SIW14 is an inositol diphosphatase from Saccharomyces cerevisiae, and its tyrosine-protein phosphatase domain is the target here. The site spans helices, loops and a short stretch of strand, mixing hydrophobic side chains with basic ones.

Target sequence: NFSHVVGEIYRSSFPRQENFSFLHERLKLKSILVLIPEEYPQENLNFLKLTGIKLYQVGMSGNKEPFVNIPSHLLTKALEIVLNPANQPILIHCNRGKHRTGCLIGCIRKLQNWSLTMIFDEYRRFAFPKARALDQQFIEMYDDDEIKRIA

Starting minibinder, 85 residues: GIMEKLIEEIREFAKNLSADELKEKLEKSGKEFLKKNKDKLSEKEIDAVYILFWNVIDADGDERPEKHGDLINEAIKAAIKELNQ

Predicted starting complex, target first:
């Protein structure tokens, strides 16, 4: 579920060993932002050691019915990491690159002044076939005033 | 060209292989494909191949087997998008 987002920002599912040369040699990542709380598997940790790629972790629980559960402050913290040019090129991922990643990318698109229609079309495409209404509600309700001071 | 033939092969594999069989096949052959063809591919084509393999392997259909074909089509679109940038 890999794609380019904007500039030197990328999104994906959980990277596997066959993805490592692309991330290091082609994308030349400076850092990876992981949005799940679980520890990286040993092969991913070894890859980070060998390449010097920096790992940031902002662990989020997904949105669960009936409530929007992602804390806005964690999303803002994640955005501060991603939007800092010193961390770029940067890869954002969760497990499948759909839900928590989709929420973060949707908020980036708000900062880019995309319409909600365009934002939700993109979210649904990457979350297919498991798009969730609570993720779209989160994106719509996220107040980007706090993060705009970084731009 | 080489990219069009690769895309056609993946479509044909998806018709004839299960998601697990396709994943296993691409994990074995993906490195060899790049090793063999890298000097014949543009920089954009090399990146498109990496993206294609990533997204086809992710399109395993383990939760919704009936959606596997749609997921493969999305993976192919992502590679084509990279070629056109």
């Amino acid at each position: 579920n890999f794609s380019h987002v904007v500039g030197e920002i990328y999104r994906s599912s959980f990277p596997r060993q066959e993805n490592f040369s692309f991330l290091h040699e082609r994308l030349k990542l400076k850092s990876i932002l992981v949005l799940i709380p679980e520890e990286y598997p040993q092969e991913n940790l070894n890859f980070l050691k060998l390449t010097g790629i920096k790992l940031y972790q902002v662990g989020m629980s997904g949105n669960k019915e009936p409530f929007v559960n992602i804390p806005s402050h964690l999303l803002t913290k994640a955005l501060e990491i991603v939007l800092n040019p010193a961390n770029q090129p940067i890869l954002i991922h969760c497990n499948r690159g759909k839900h928590r990643t989709g929420c973060l990318i949707g908020c980036i698109r708000k900062l880019q002044n995309w319409s909600l229609t365009m934002i939700f079309d993109e979210y649904r495409r990457f979350a297919f076939p498991k798009a969730r209404a609570l993720d779209q509600q989160f994106i719509e309700m996220y107040d980007d005033d706090e993060i705009k001071r970084i731009a | 060209g080489i990219m069009e033939k690769l895309i056609e092969e993946i479509r044909e594999f998806a018709k004839n292989l299960s998601a697990d069989e396709l994943k296993e096949k691409l994990e074995k052959s993906g490195k060899e494909f790049l090793k063999k063809n890298k000097d014949k591919l543009s920089e954009k084509e090399i990146d498109a191949v990496y993206i294609l393999f990533w997204n086809v392997i992710d399109a395993d259909g383990d939760e919704r087997p009936e959606k596997h074909g749609d997921l493969i089509n999305e993976a192919i679109k992502a590679a084509i998008k990279e070629l056109n940038q």

All structures and effects on binding are a model's predictions, presumably reasonable but not measured. The binder starts with helix 3 against target F2, F22 and R26, and helix 4 against target F128. Each candidate mutates the working design, the best binder so far, and is compared with it.

## Candidate 1

Mutating N to V at position 55 and R to L at position 64 is predicted to impair binding severely. Binder N55 hydrogen-bonds to the backbone of target N1 and F2, and binder R64 to that of target P129. Neither new side chain can form such bonds, which may explain why the candidate cannot be placed reliably.

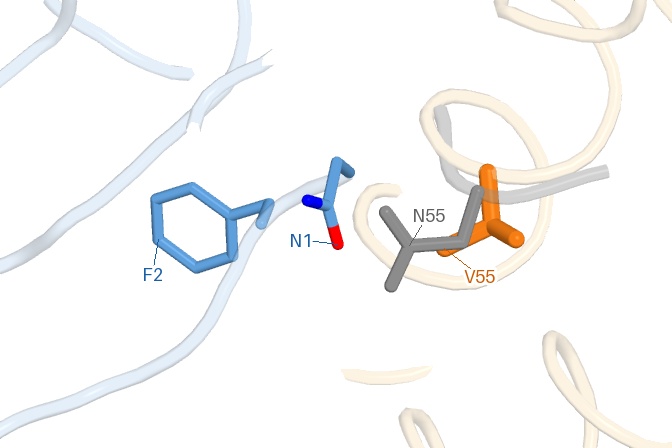
N to V at position 55 beside target N1 and F2, with the old side chain gray, the new one orange and target residues blue. Each close-up shows one of several predicted models, with close polar atoms joined by dashes; the text goes by what most predictions agree on, which may be fewer bonds.

## Candidate 2

Predicted affinity holds steady with E to S at position 43, R to D at 64, D to E at 70 and K to E at 81. Binder S43 replaces a salt bridge to target R26 with a hydrogen bond, and binder E81 pairs with target R125. Binder D64 lets go of target P129, so gains and losses may cancel.

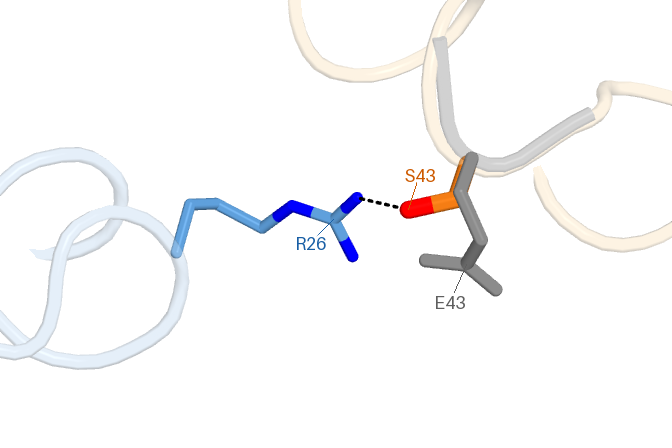
E to S at position 43, with target R26.

## Candidate 3

With D to Q at position 47, D to S at 58, D to E at 62 and L to M at 71, the modelled interaction gets much weaker. Binder Q47 only hydrogen-bonds to target R26, where aspartate forms a salt bridge, and binder S58 loses the links to target S13 and R16. Removing two acids that face arginines is a plausible cause.

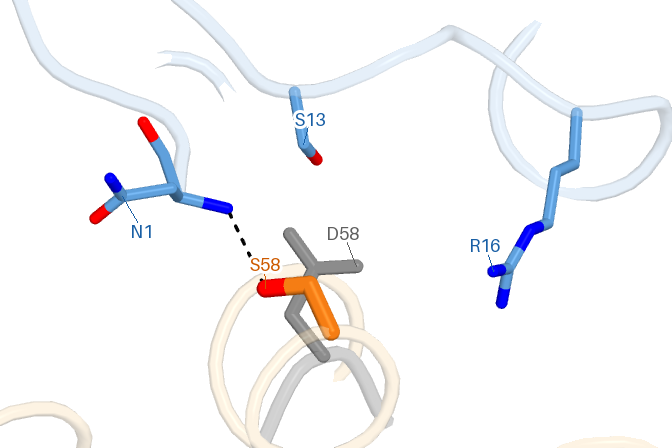
D to S at position 58, with target N1, S13 and R16.

## Candidate 4

Changing Y to T at position 50, W to T at 54, D to E at 58 and R to I at 64 is predicted to be very harmful. In the working design, Y50 lies against target F22 and R26, while W54 nestles among target F2, P15, F22 and L23. Threonine is probably too small to replace either ring, and no dependable binding mode emerges.

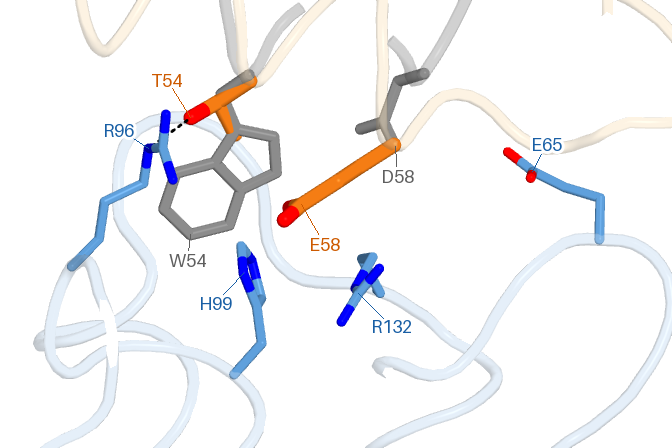
W to T at position 54 and D to E at 58, with the old binder overlaid on the new pose and target E65, R96, H99 and R132 drawn.

## Candidate 5

Predicted affinity rises slightly with R to D at position 64, K to V at 67, D to E at 70 and E to Y at 82. Binder V67 and E70 rest on target F128 as their predecessors do, while binder D64 and Y82 have no stable partner. Valine may suit this nonpolar patch, but the contacts do not clearly explain the gain. This becomes the working design.

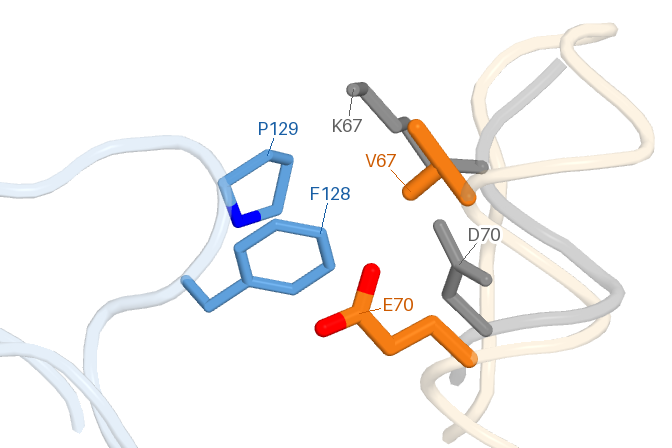
K to V at position 67 and D to E at 70, with target F128 and P129.

## Candidate 6

Together, E to S at position 43, D to A at 60, G to E at 61 and A to I at 78 are predicted to be harmless. Binder E61 gains a salt bridge to target R16, and binder I78 reaches target S3 and F126. These additions bring no evident benefit, and the mutations are not kept.

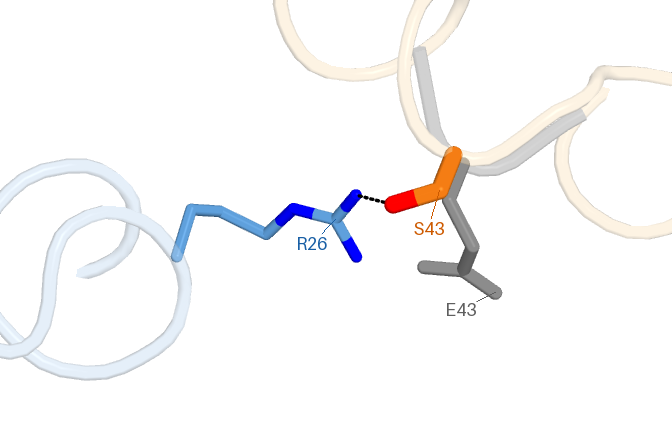
E to S at position 43, beside target R26.

## Candidate 7

The modelled interaction is about as strong after E to S at position 43, G to E at 61, A to I at 78 and K to E at 81. The new glutamates pair with target R16 and R125, but binder D58 loses its own bridge to that R16, perhaps offsetting them. The working design stands.

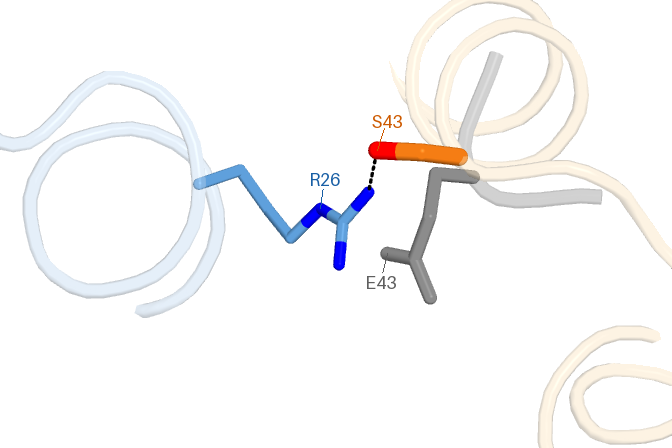
Target R26 and the binder mutation E to S at position 43.

## Candidate 8

A candidate carrying E to S at position 43, I to V at 51, N to V at 55 and V to F at 67 is predicted to bind far more weakly. Its placement is uncertain. Shortening binder I51 may loosen packing against target F2 and F22, and the valine at 55, shared with candidate 1, again suggests that the asparagine's hydrogen bonds matter.

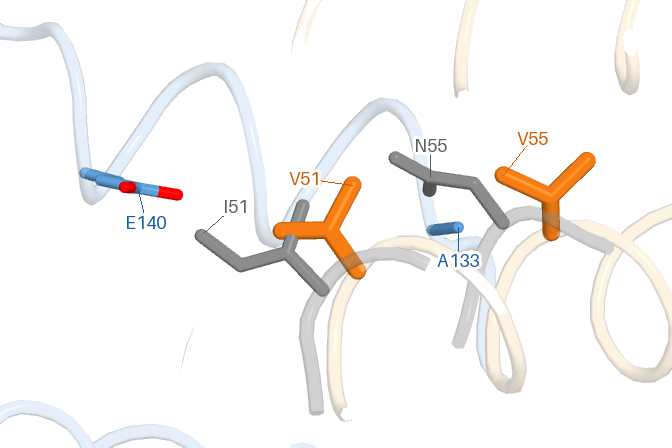
N to V at position 55 and I to V at 51, with the old binder overlaid on the new pose and target A133 and E140 drawn.

## Candidate 9

Mutating E to V at position 27, E to K at 43, V to A at 56 and V to Y at 67 leaves predicted affinity essentially unchanged. Binder V27 removes a like-charge pairing with target E18, but binder K43 creates one with target R26 in place of a salt bridge. The effects may balance, and nothing is carried forward.

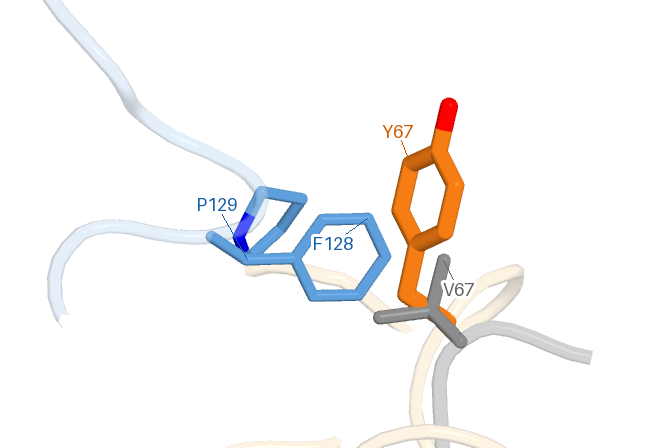
V to Y at position 67, with target F128 and P129.

## Candidate 10

The combination of E to S at position 43, V to A at 56, G to E at 61 and K to E at 81 is predicted to improve binding. Two previously unengaged binder positions form salt bridges, E61 with target R96 and K98, and E81 with target R125. Charge complementarity probably helps, although candidate 7 shares both acids without benefit, so context seems to matter. All four mutations enter the working design.

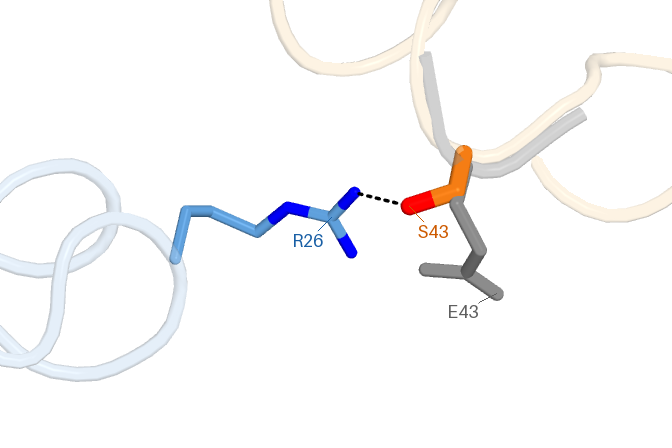
E to S at position 43, shown with target R26.

## Candidate 11

Predicted affinity falls sharply with Y to F at position 50, W to S at 54, L to K at 71 and E to D at 81. No trustworthy complex results. As in candidate 4, losing the tryptophan's broad hydrophobic contact is a likely cause, though a charge replacing the leucine beside target F128 may contribute.

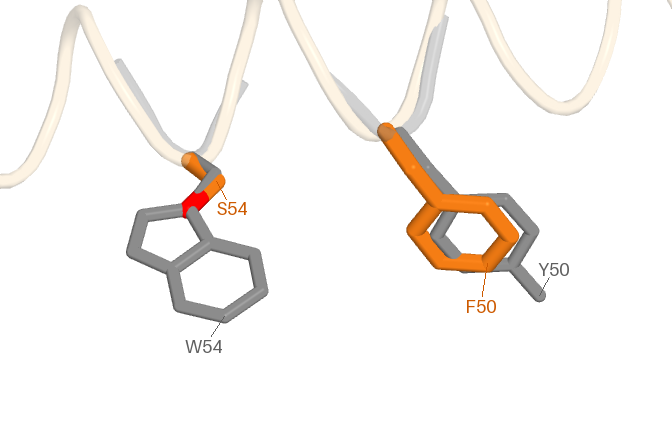
W to S at position 54 and Y to F at 50, with the old binder overlaid on the new pose and no target residue near enough to draw.

## Candidate 12

Changing D to I at position 62 and L to Y at 71 makes the modelled interaction weaker. Binder residue 62 still only grazes target P129, and residue 71 still meets target F128, so these contacts explain little. Elsewhere, binder K77 stops packing against target R125.

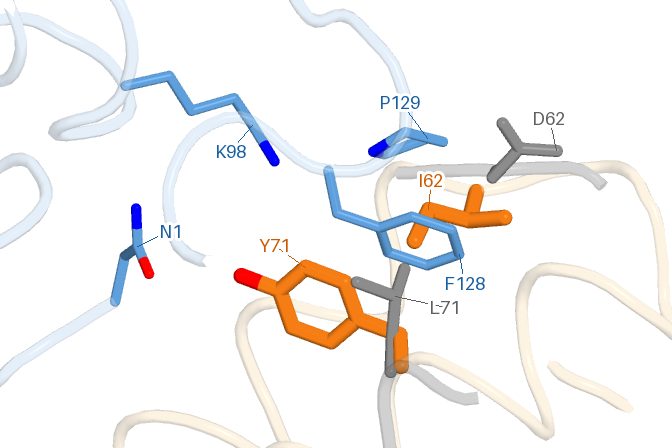
L to Y at position 71 and D to I at 62, with target N1, K98, F128 and P129.

## Candidate 13

No real change in binding is predicted for S to K at position 43, V to Y at 67, H to I at 68 and A to I at 78. Binder I78 gains hydrophobic contact with target F126, while binder K43 puts a positive charge near target R26, possibly cancelling the benefit. The working design is retained.

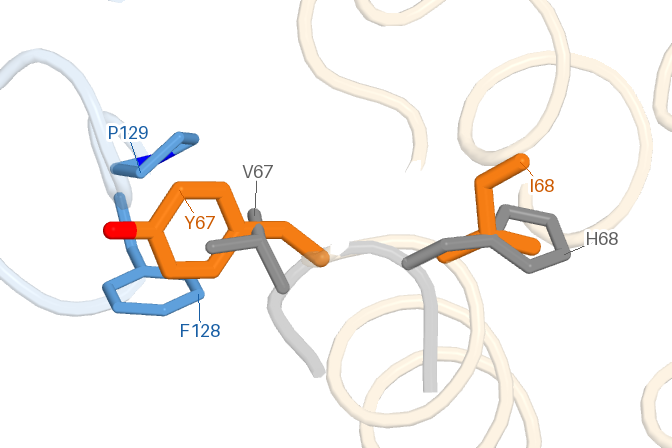
V to Y at position 67 and H to I at 68, with target F128 and P129.

## Candidate 14

Mutating I to S at position 46, I to W at 51, N to Y at 55 and E to D at 61 is predicted to be highly harmful. The binder finds no convincing position. Serine may forfeit the isoleucine's packing against target R26, and two bulky rings may crowd the surface around target F2.

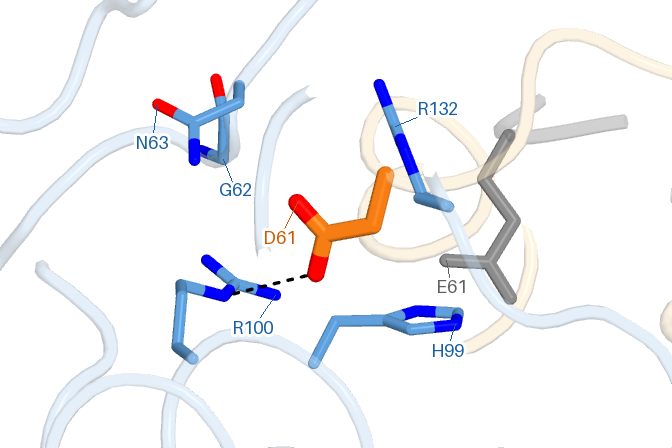
E to D at position 61, with the old binder overlaid on the new pose and target G62, N63, H99, R100 and R132 drawn.

## Candidate 15

With D to A at position 60 and A to I at 78, the binder is predicted to bind more tightly. Binder A78 only brushes target R125, whereas the larger isoleucine settles against target F126. Position 60 has no lasting contact either way, but nearby binder E61 and D62 gain bridges to target R16 and K98, respectively. Either mutation may contribute, and both join the working design.

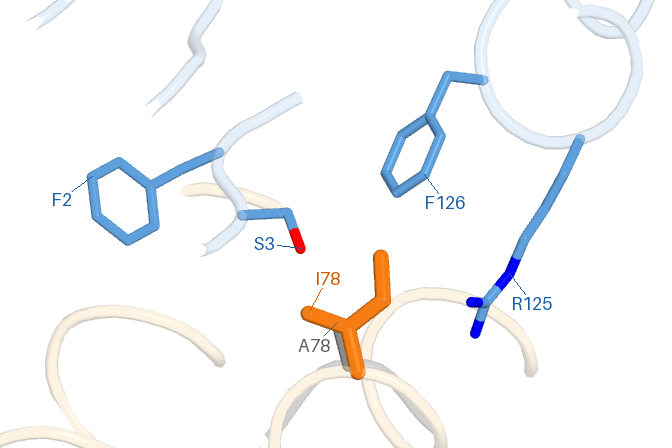
A to I at position 78, with target F2, S3, R125 and F126.

## Candidate 16

Introducing I to R at position 57 and E to W at 70 has little effect on predicted affinity. Where isoleucine hardly reaches the target, binder R57 pairs with target E18 but also approaches the like-charged R16. Binder W70 keeps contact with target F128 while binder L71 loses it, suggesting an even trade. Neither mutation is kept.

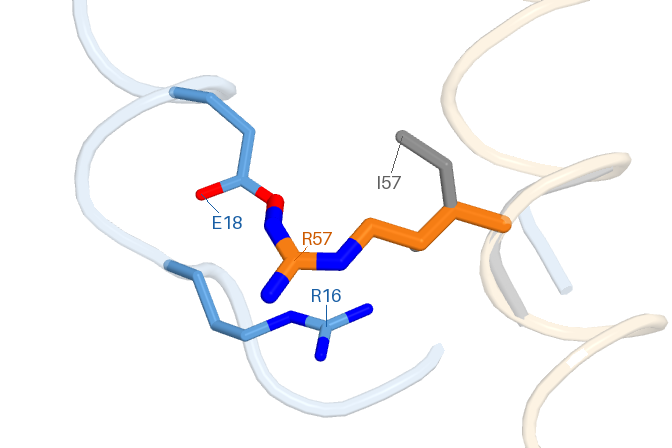
I to R at position 57, with target R16 and E18.

## The final design and its interface

Candidate 15 is the best overall and is predicted to bind far more tightly than the start. It combines the mutations of candidates 5, 10 and 15.

Final sequence: GIMEKLIEEIREFAKNLSADELKEKLEKSGKEFLKKNKDKLSSKEIDAVYILFWNAIDAAEDEDPEVHGELINEAIKIAIEYLNQ

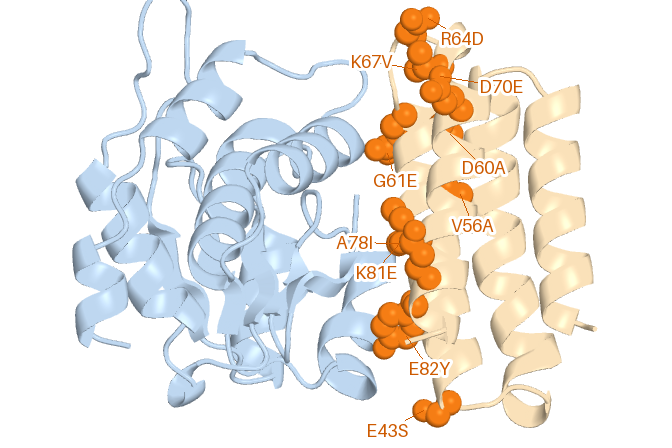
The final complex, with the target pale blue, the binder pale orange and side chains that differ from the start as orange spheres.

The predictions favor a hydrophobic center on binder helix 3, where W54, flanked by Y50 and I51, covers target F2 and F22. Beside it, binder N55 and D58 hydrogen-bond to the start of the target chain. On helix 4, they favor medium-sized aliphatic side chains, with binder V67 and L71 against target F128 and binder I78 against target F126.

Around this center, the modelled interface suits acids: binder D47 faces target R26, D58 and E61 face target R16, D62 faces target K98, and E74 and E81 face target R125. Binder positions 43, 67 and 70 appear tolerant of varied side chains. The predictions disfavor designs that shrink W54, replace N55 with a hydrophobic or aromatic residue, or neutralize D47 and D58, although each of these lessons is inferred from mutations made in combination.